Engineer: This site mixes exposed hydrophobic side chains with acids and lysines, across helices and a strand edge. A binder has to cover the greasy parts while accommodating the charges. The target is a DUF1795 domain-containing protein from Leptospira: MNRVLFILLIFSVFTSLSTSPENKKEPHSPLNLIIPFDWFPMEPFAGGIFAAKNYNESASVLITRKELIEPVDQGALNKELQMGIIDSIKKGNGRILEFGESEVASRPAFRVHYKDKGSNLHILHITLFKENVMYGIMFFCMGTDPGKRYDVQKMVKKAYFRVDA

The starting nanobody, numbered sequentially rather than by an antibody scheme, is: QLQLVESGGGLVQAGGSLRLSCTASGFTNIMGWFRQGPGKEREFVASISRILRSINYADSVKGRFTISRDNAKNTLYLQMNSLKSEDTAVYYCAAGKSIFAWLPEREKYYDYWGKGTRVTVSS

Computed backbone of the complex, before any changes:
């Protein structure tokens, strides 16, 4: 339902699709969230490596992974990359509401809160880089900023990269 | 004031090959090739990302055309093999600021455009 329209928007943000089997290990420590007990994993979509939704489906999360041609320098979320992310979202029919720099999983991160122009879907899109990978954490809510939810704030605060993978 | 300059167009027999080049005067993220045949609307050919391992082709050119770029030279290439008369068109280099494109075939992702280079494929 709202998830189908939402999935189409995610395709618009990323150009590759991955529904690879879960038995594939990533070559680097992948980004992880500590999922609350009332959130449940679901099938990843739009090239994602992890997805979950809360018990009443008022919120969901997708983690995405895109390989880089070359590693991005640590702290290299420079203004050009930030504006490129904003441009991608706008051209994909997102209306930017708020953005800024933050820290997630002990790394520089760029946060964008936007609304799909064609629906009441709100997205909190967090971008960060580790080694040769661009990671995205996308939270979705109808009608409200995902970043205002306590469960979302807690997942963002406790996000981490696995060390041993 | 980013500028794009195409080269490499010309006349070639069906079944032949050509390589198009496009040099950008500044920083770009997404780059691509579009073409406009006689009496037709401009259409997507291929796109490539500067920083992601993302390459896309129109179905009509898959397996025959190869897009590539040299980031050090700010140059985009299109190797066109097994050319057909239907490939006759003006080929445009295009570039954009977007890090990723939801539908890379849409022209809205490309902020800068070259003047084009003409390719004619004779029977």
């Amino acid at each position: 339902m709202n998830r189908v329209l939402f999935i189409l928007l995610i395709f618009s943000v990323f150009t590759s699709l991955s529904t690879s089997p879960e038995n594939k290990k990533e070559p680097h420590s992948p980004l992880n969230l500590i999922i609350p007990f009332d959130w449940f994993p679901m099938e990843p979509f739009a090239g994602g490596i992890f997805a979950a939704k809360n018990y009443n489906e008022s919120a969901s999360v997708l983690i995405t992974r895109k390989e880089l041609i070359e590693p991005v320098d640590q702290g290299a979320l420079n203004k050009e990359l930030q504006m490129g992310i904003i441009d991608s979202i706008k051209k994909g029919n997102g209306r930017i509401l708020e953005f800024g720099e933050s820290e997630v999983a002990s790394r520089p991160a760029f946060r964008v809160h936007y609304k799909d122009k064609g629906s009441n879907l709100h997205i909190l899109h967090i971008t960060l880089f580790k080694e040769n990978v661009m990671y995205g954490i996308m939270f979705f809510c109808m009608g409200t900023d995902p970043g205002k939810r306590y469960d979302v704030q807690k997942m963002v605060k406790k996000a981490y990269f696995r060390v041993d993978a | 004031q980013l500028q794009l300059v195409e080269s490499g167009g010309g006349l070639v027999q069906a079944g032949g090959s050509l390589r198009l080049s496009c040099t950008a005067s500044g920083f770009t993220n997404i780059m691509g090739w579009f073409r406009q045949g006689p009496g037709k609307e401009r259409e997507f050919v291929a796109s490539i990302s500067r920083i992601l391992r993302s390459i896309n082709y129109a179905d009509s050119v898959k397996g025959r055309f190869t897009i590539s770029r040299d980031n050090a030279k700010n140059t985009l290439y299109l190797q066109m093999n097994s050319l057909k008369s239907e490939d006759t068109a003006v080929y445009y280099c295009a570039a954009g600021k977007s890090i990723f494109a939801w539908l890379p075939e849409r022209e809205k992702y490309y902020d800068y455009w070259g003047k084009g280079t003409r390719v004619t494929v004779s029977s």

Analyst: All structures and outcomes here are computed, not measured, with shifts in binding reflecting how a structure predictor rates each variant's interface.

Engineer: Binder F100 rests against target S88 and hydrogen-bonds to it through its backbone. What does F100S do?

Analyst: Predicted affinity is far lower, and no reliable binding arrangement emerges. Serine has the same backbone groups, so the missing ring is the likely cause.

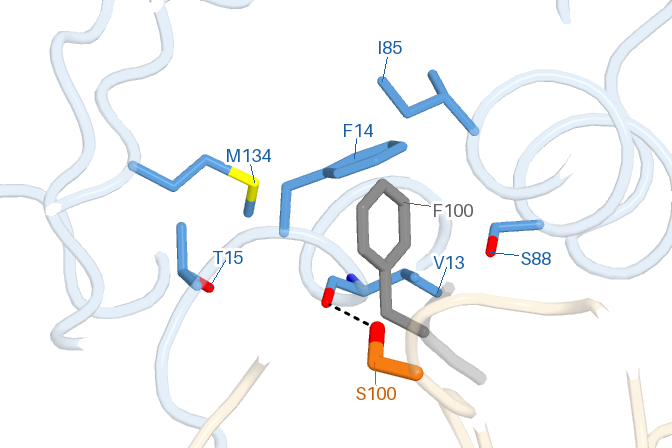
F100S, with the old side chain gray, the new one orange, and target residues including I85, S88 and M134 blue. Dashes in these pictures mark polar contacts in a single prediction; the text goes by what most predictions agree on, which may be fewer bonds.

Engineer: Binder K97 lies against target D87. What about K97L?

Analyst: It is expected to enhance affinity and becomes the baseline. Leucine still meets D87, while binder I99 gains contact with target M134, and binder F100 with target K66. The lysine makes no salt bridge with D87, so packing may matter more here than charge.

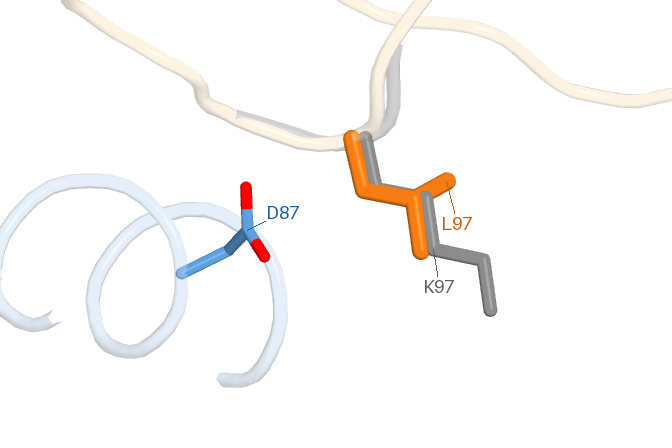
K97L beside target D87.

Engineer: Binder F100 now touches target K66, S88, H125 and M134. How does F100P fare?

Analyst: The modelled interaction gets much weaker, and the nanobody cannot be placed with confidence. Proline removes both the aromatic ring and the backbone NH, and either could matter.

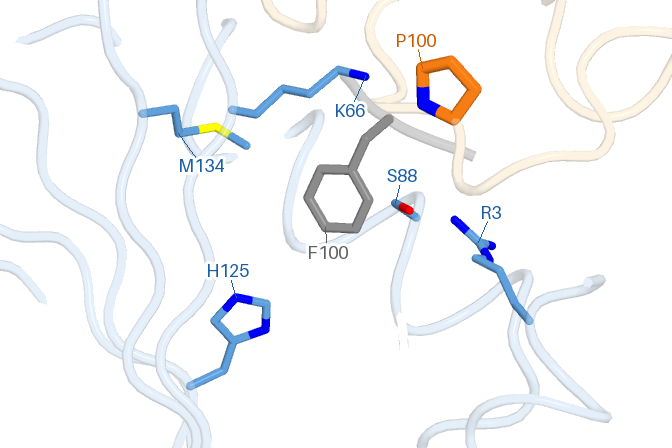
F100P with target K66, S88, H125 and M134.

Engineer: Binder S98 hydrogen-bonds to target D87 through backbone and side chain, and touches S88. And S98R?

Analyst: That is expected to reduce affinity sharply. No dependable complex is predicted. Although arginine could pair with an acid, it is probably too large for a position so close to the helix.

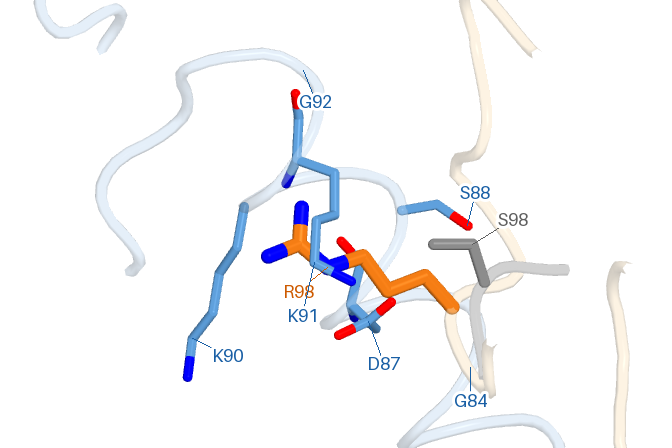
S98R overlaid on the baseline pose, near target D87, S88 and K91.

Engineer: Binder L52 packs against target K66 and M134. What happens with L52Y?

Analyst: Predicted affinity is much lower, with the binding orientation left uncertain. A bulky ring with a polar tip may not fit the space leucine occupies.

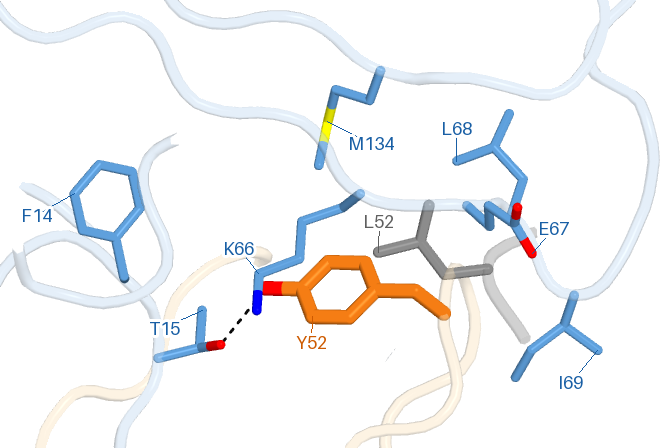
L52Y with target K66, L68 and M134.

Engineer: Binder I51 touches target L68 and pairs backbones with I69, while binder W102 contacts target F14, L17, I89 and G92. What about I51R with W102L?

Analyst: The modelled interaction gets weaker. R51 keeps the backbone bond, forms a salt bridge with target E80 and touches L81. L102 reaches only target F14 and T15, and binder R53 stops packing against target E67. Losing tryptophan's broad surface may be the cost, but this design cannot separate the changes.

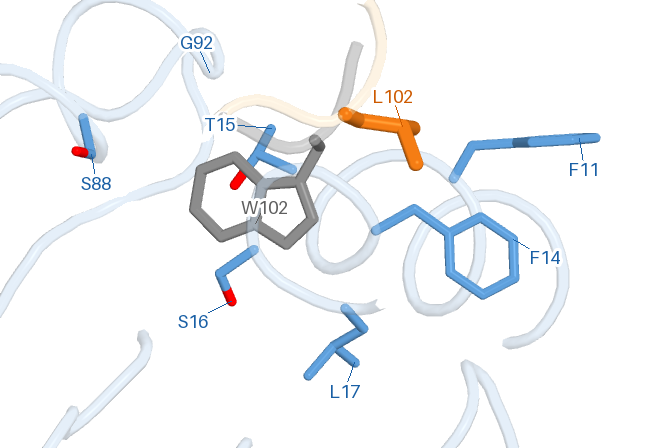
W102L with target F14, T15, L17 and G92.

Engineer: Binder Y109 leans on target K91. How does Y109R compare?

Analyst: It is expected to reduce affinity greatly, and yields no trustworthy placement. A positive charge beside that lysine plausibly repels it. The baseline still carries only K97L.

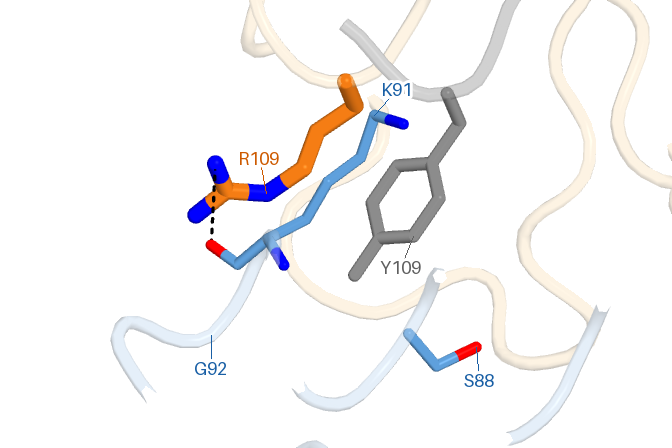
Y109R near target S88, K91 and G92.

Engineer: Consider S54D with I99V. Binder S54 has no consistent contact. Binder I99 sits among target L81, G84, I85 and M134, its backbone bonding to G84 and S88.

Analyst: Predicted affinity is higher, and both changes join the baseline. V99 keeps those contacts, while D54 just grazes target K66. Binder W102 trades target I89 for M138, and binder F100 loses target K66 and M134. Charge attraction or a neater valine fit could help, though neither change is isolated.

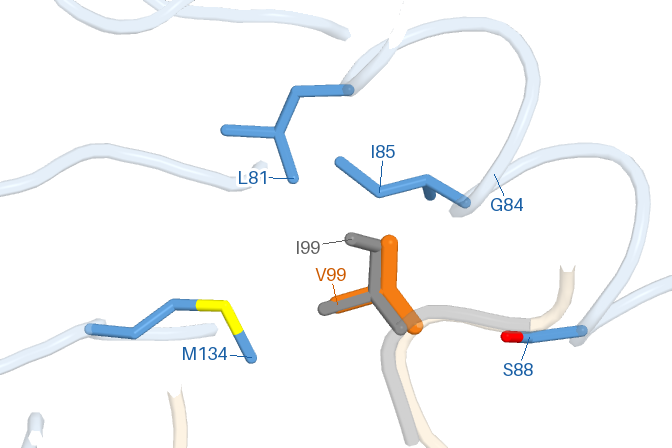
I99V among target L81, G84, I85, S88 and M134.

Engineer: Binder L52 still contacts target K66 and M134. What does L52M do?

Analyst: The modelled interaction gets far weaker. Methionine touches the same residues, and binder W102 exchanges target M138 for G92, which hardly explains so large a drop. Together with the tyrosine result, it suggests that leucine's particular shape matters.

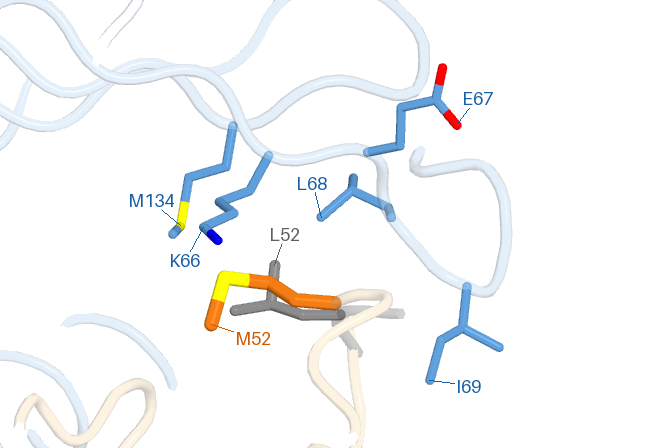
L52M with target K66, L68 and M134.

Engineer: Binder D111 forms a salt bridge with target K91, close to the like-charged target D87. And D111E?

Analyst: Predicted affinity is much lower. Both charge relationships persist, but the nanobody shifts and its F27 loses target E80. The extra methylene may be hard to accommodate without moving the binder.

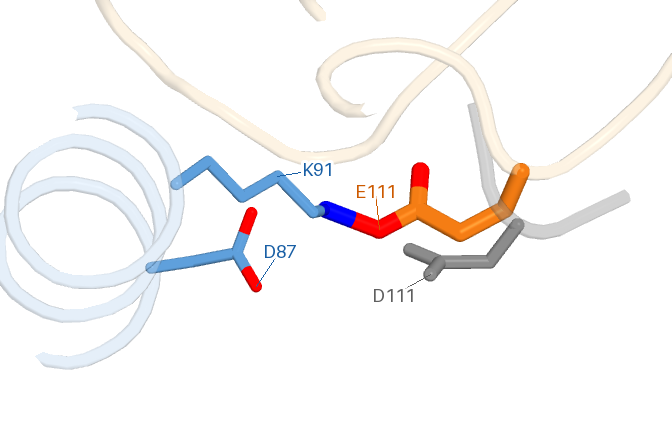
D111E with target D87 and K91.

Engineer: Back at binder Y109, which lies against target K91, what about Y109V?

Analyst: The modelled interaction gets stronger, so valine enters the baseline. Its backbone hydrogen-bonds to K91, while binder K108 loses its bond to that residue's backbone. Binder W102 regains target I89 and G92. A small, uncharged side chain may let the loop settle better against the helix.

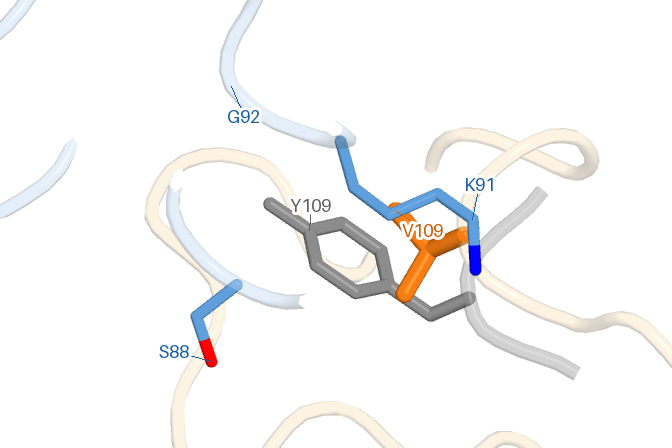
Y109V near target S88, K91 and G92.

Engineer: Binder L97 touches target D87, and binder S98 bonds to that acid and touches target S88. How do L97F and S98Y do together?

Analyst: They are expected to reduce affinity severely, and no convincing complex results. Crowding is plausible and would agree with S98R, but either ring could be responsible.

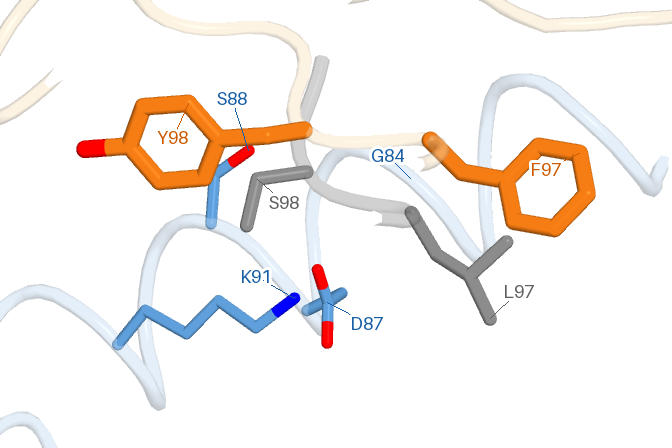
L97F and S98Y with target G84, D87, S88 and K91.

Engineer: In this baseline, binder D54 makes a salt bridge with target K66. What follows from D54E?

Analyst: Predicted affinity is essentially unchanged, so aspartate stays. Glutamate keeps the bridge and also packs against K66. The pose moves, with binder R53 gaining a bond to the target I69 backbone and binder W102 losing target F14. Either acid seems able to reach the lysine.

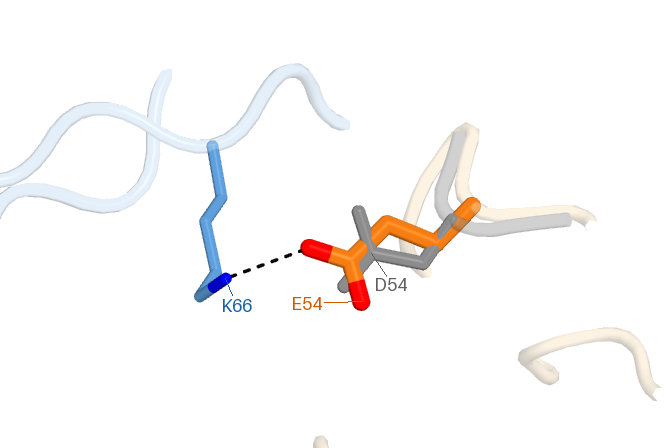
D54E beside target K66.

Engineer: Binder F100 contacts target S88, H125 and M134, with its backbone bond to S88. What about F100T?

Analyst: The modelled interaction gets much weaker. Threonine keeps the bond but none of the packing. Binder W102 also loses target F14, I89 and G92, although binder I51 gains target L81. As with serine and proline, the ring appears to be missed, perhaps partly because it helps position the tryptophan.

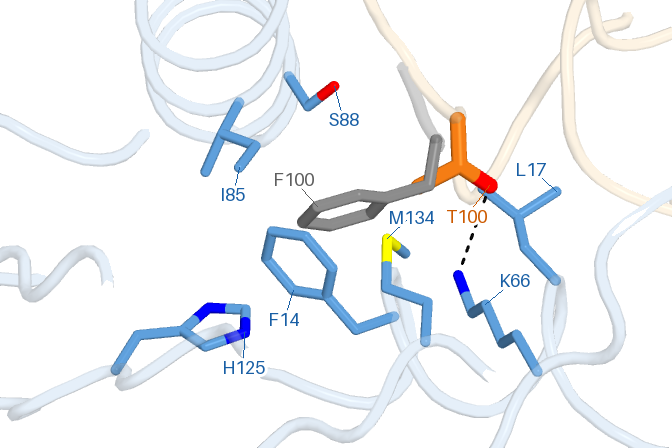
F100T with target S88, H125 and M134.

Engineer: Binder P104 makes no lasting target contact. How does P104Y fare?

Analyst: Predicted affinity is lower. Tyrosine only brushes target T19, while binder F100 gains target I85 and binder K108 recovers its bond to the target K91 backbone. These gains don't explain the decline; proline's rigidity may support the loop.

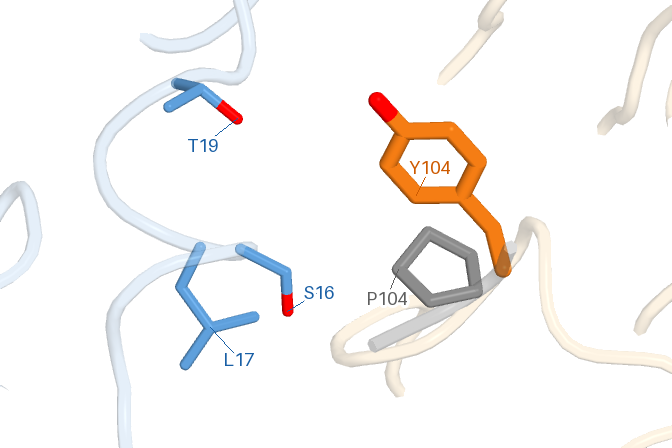
P104Y near target S16, L17 and T19.

Engineer: Binder I51 still touches target L68 and pairs backbones with I69. What does I51R do alone?

Analyst: The modelled interaction is about as strong, and isoleucine stays. Arginine keeps the backbone bond without the L68 contact, suggesting that this side chain matters little. That points toward W102L as the liability in the earlier pair, although the baseline and arginine's contacts differ.

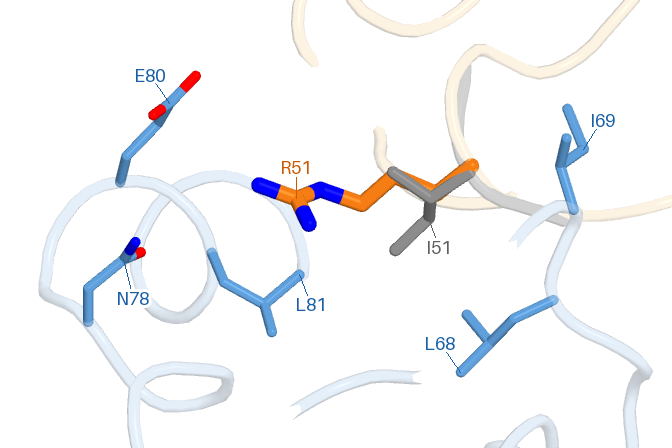
I51R with target L68, I69, E80 and L81.

Engineer: Which design ranks highest overall?

Analyst: The one carrying S54D, K97L, I99V and Y109V, with a confidently modelled interface and far higher predicted affinity than the start: QLQLVESGGGLVQAGGSLRLSCTASGFTNIMGWFRQGPGKEREFVASISRILRDINYADSVKGRFTISRDNAKNTLYLQMNSLKSEDTAVYYCAAGLSVFAWLPEREKVYDYWGKGTRVTVSS

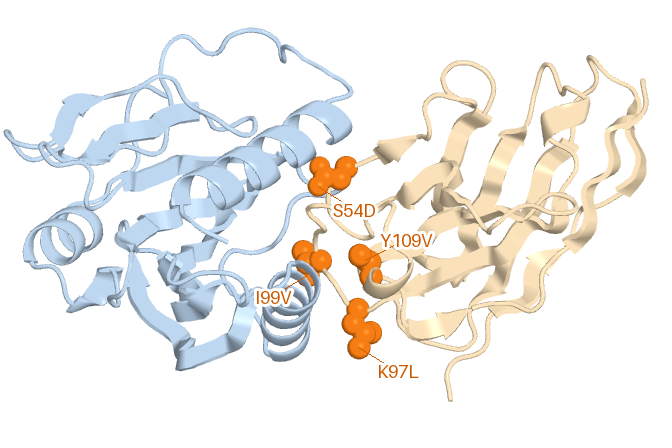
The whole complex, with the target pale blue, the binder pale orange, and side chains that differ from the start as orange spheres.

Engineer: What does this target want from a binder?

Analyst: Along the target helix bearing G84, D87 and S88, the predictions favor backbone hydrogen bonds from binder positions 98 to 100, with a small serine at 98, a branched hydrophobe at 99 and phenylalanine at 100. Around these they favor leucine at 97 and, less certainly, tryptophan at 102. Near target K91, they prefer a short acid at binder 111 and a compact neutral residue at 109.

At the strand edge, binder 51 and 53 pair backbones with target I69 and E67. Leucine is favored at binder 52, and either acid suits 54, facing target K66.

The predictions disfavor removing the binder's ring at 100, adding bulk at 98, placing positive charge at 109 or swapping proline for tyrosine at 104. Even the conservative L52M and D111E carry large predicted costs, so shape appears to matter as much as chemical class.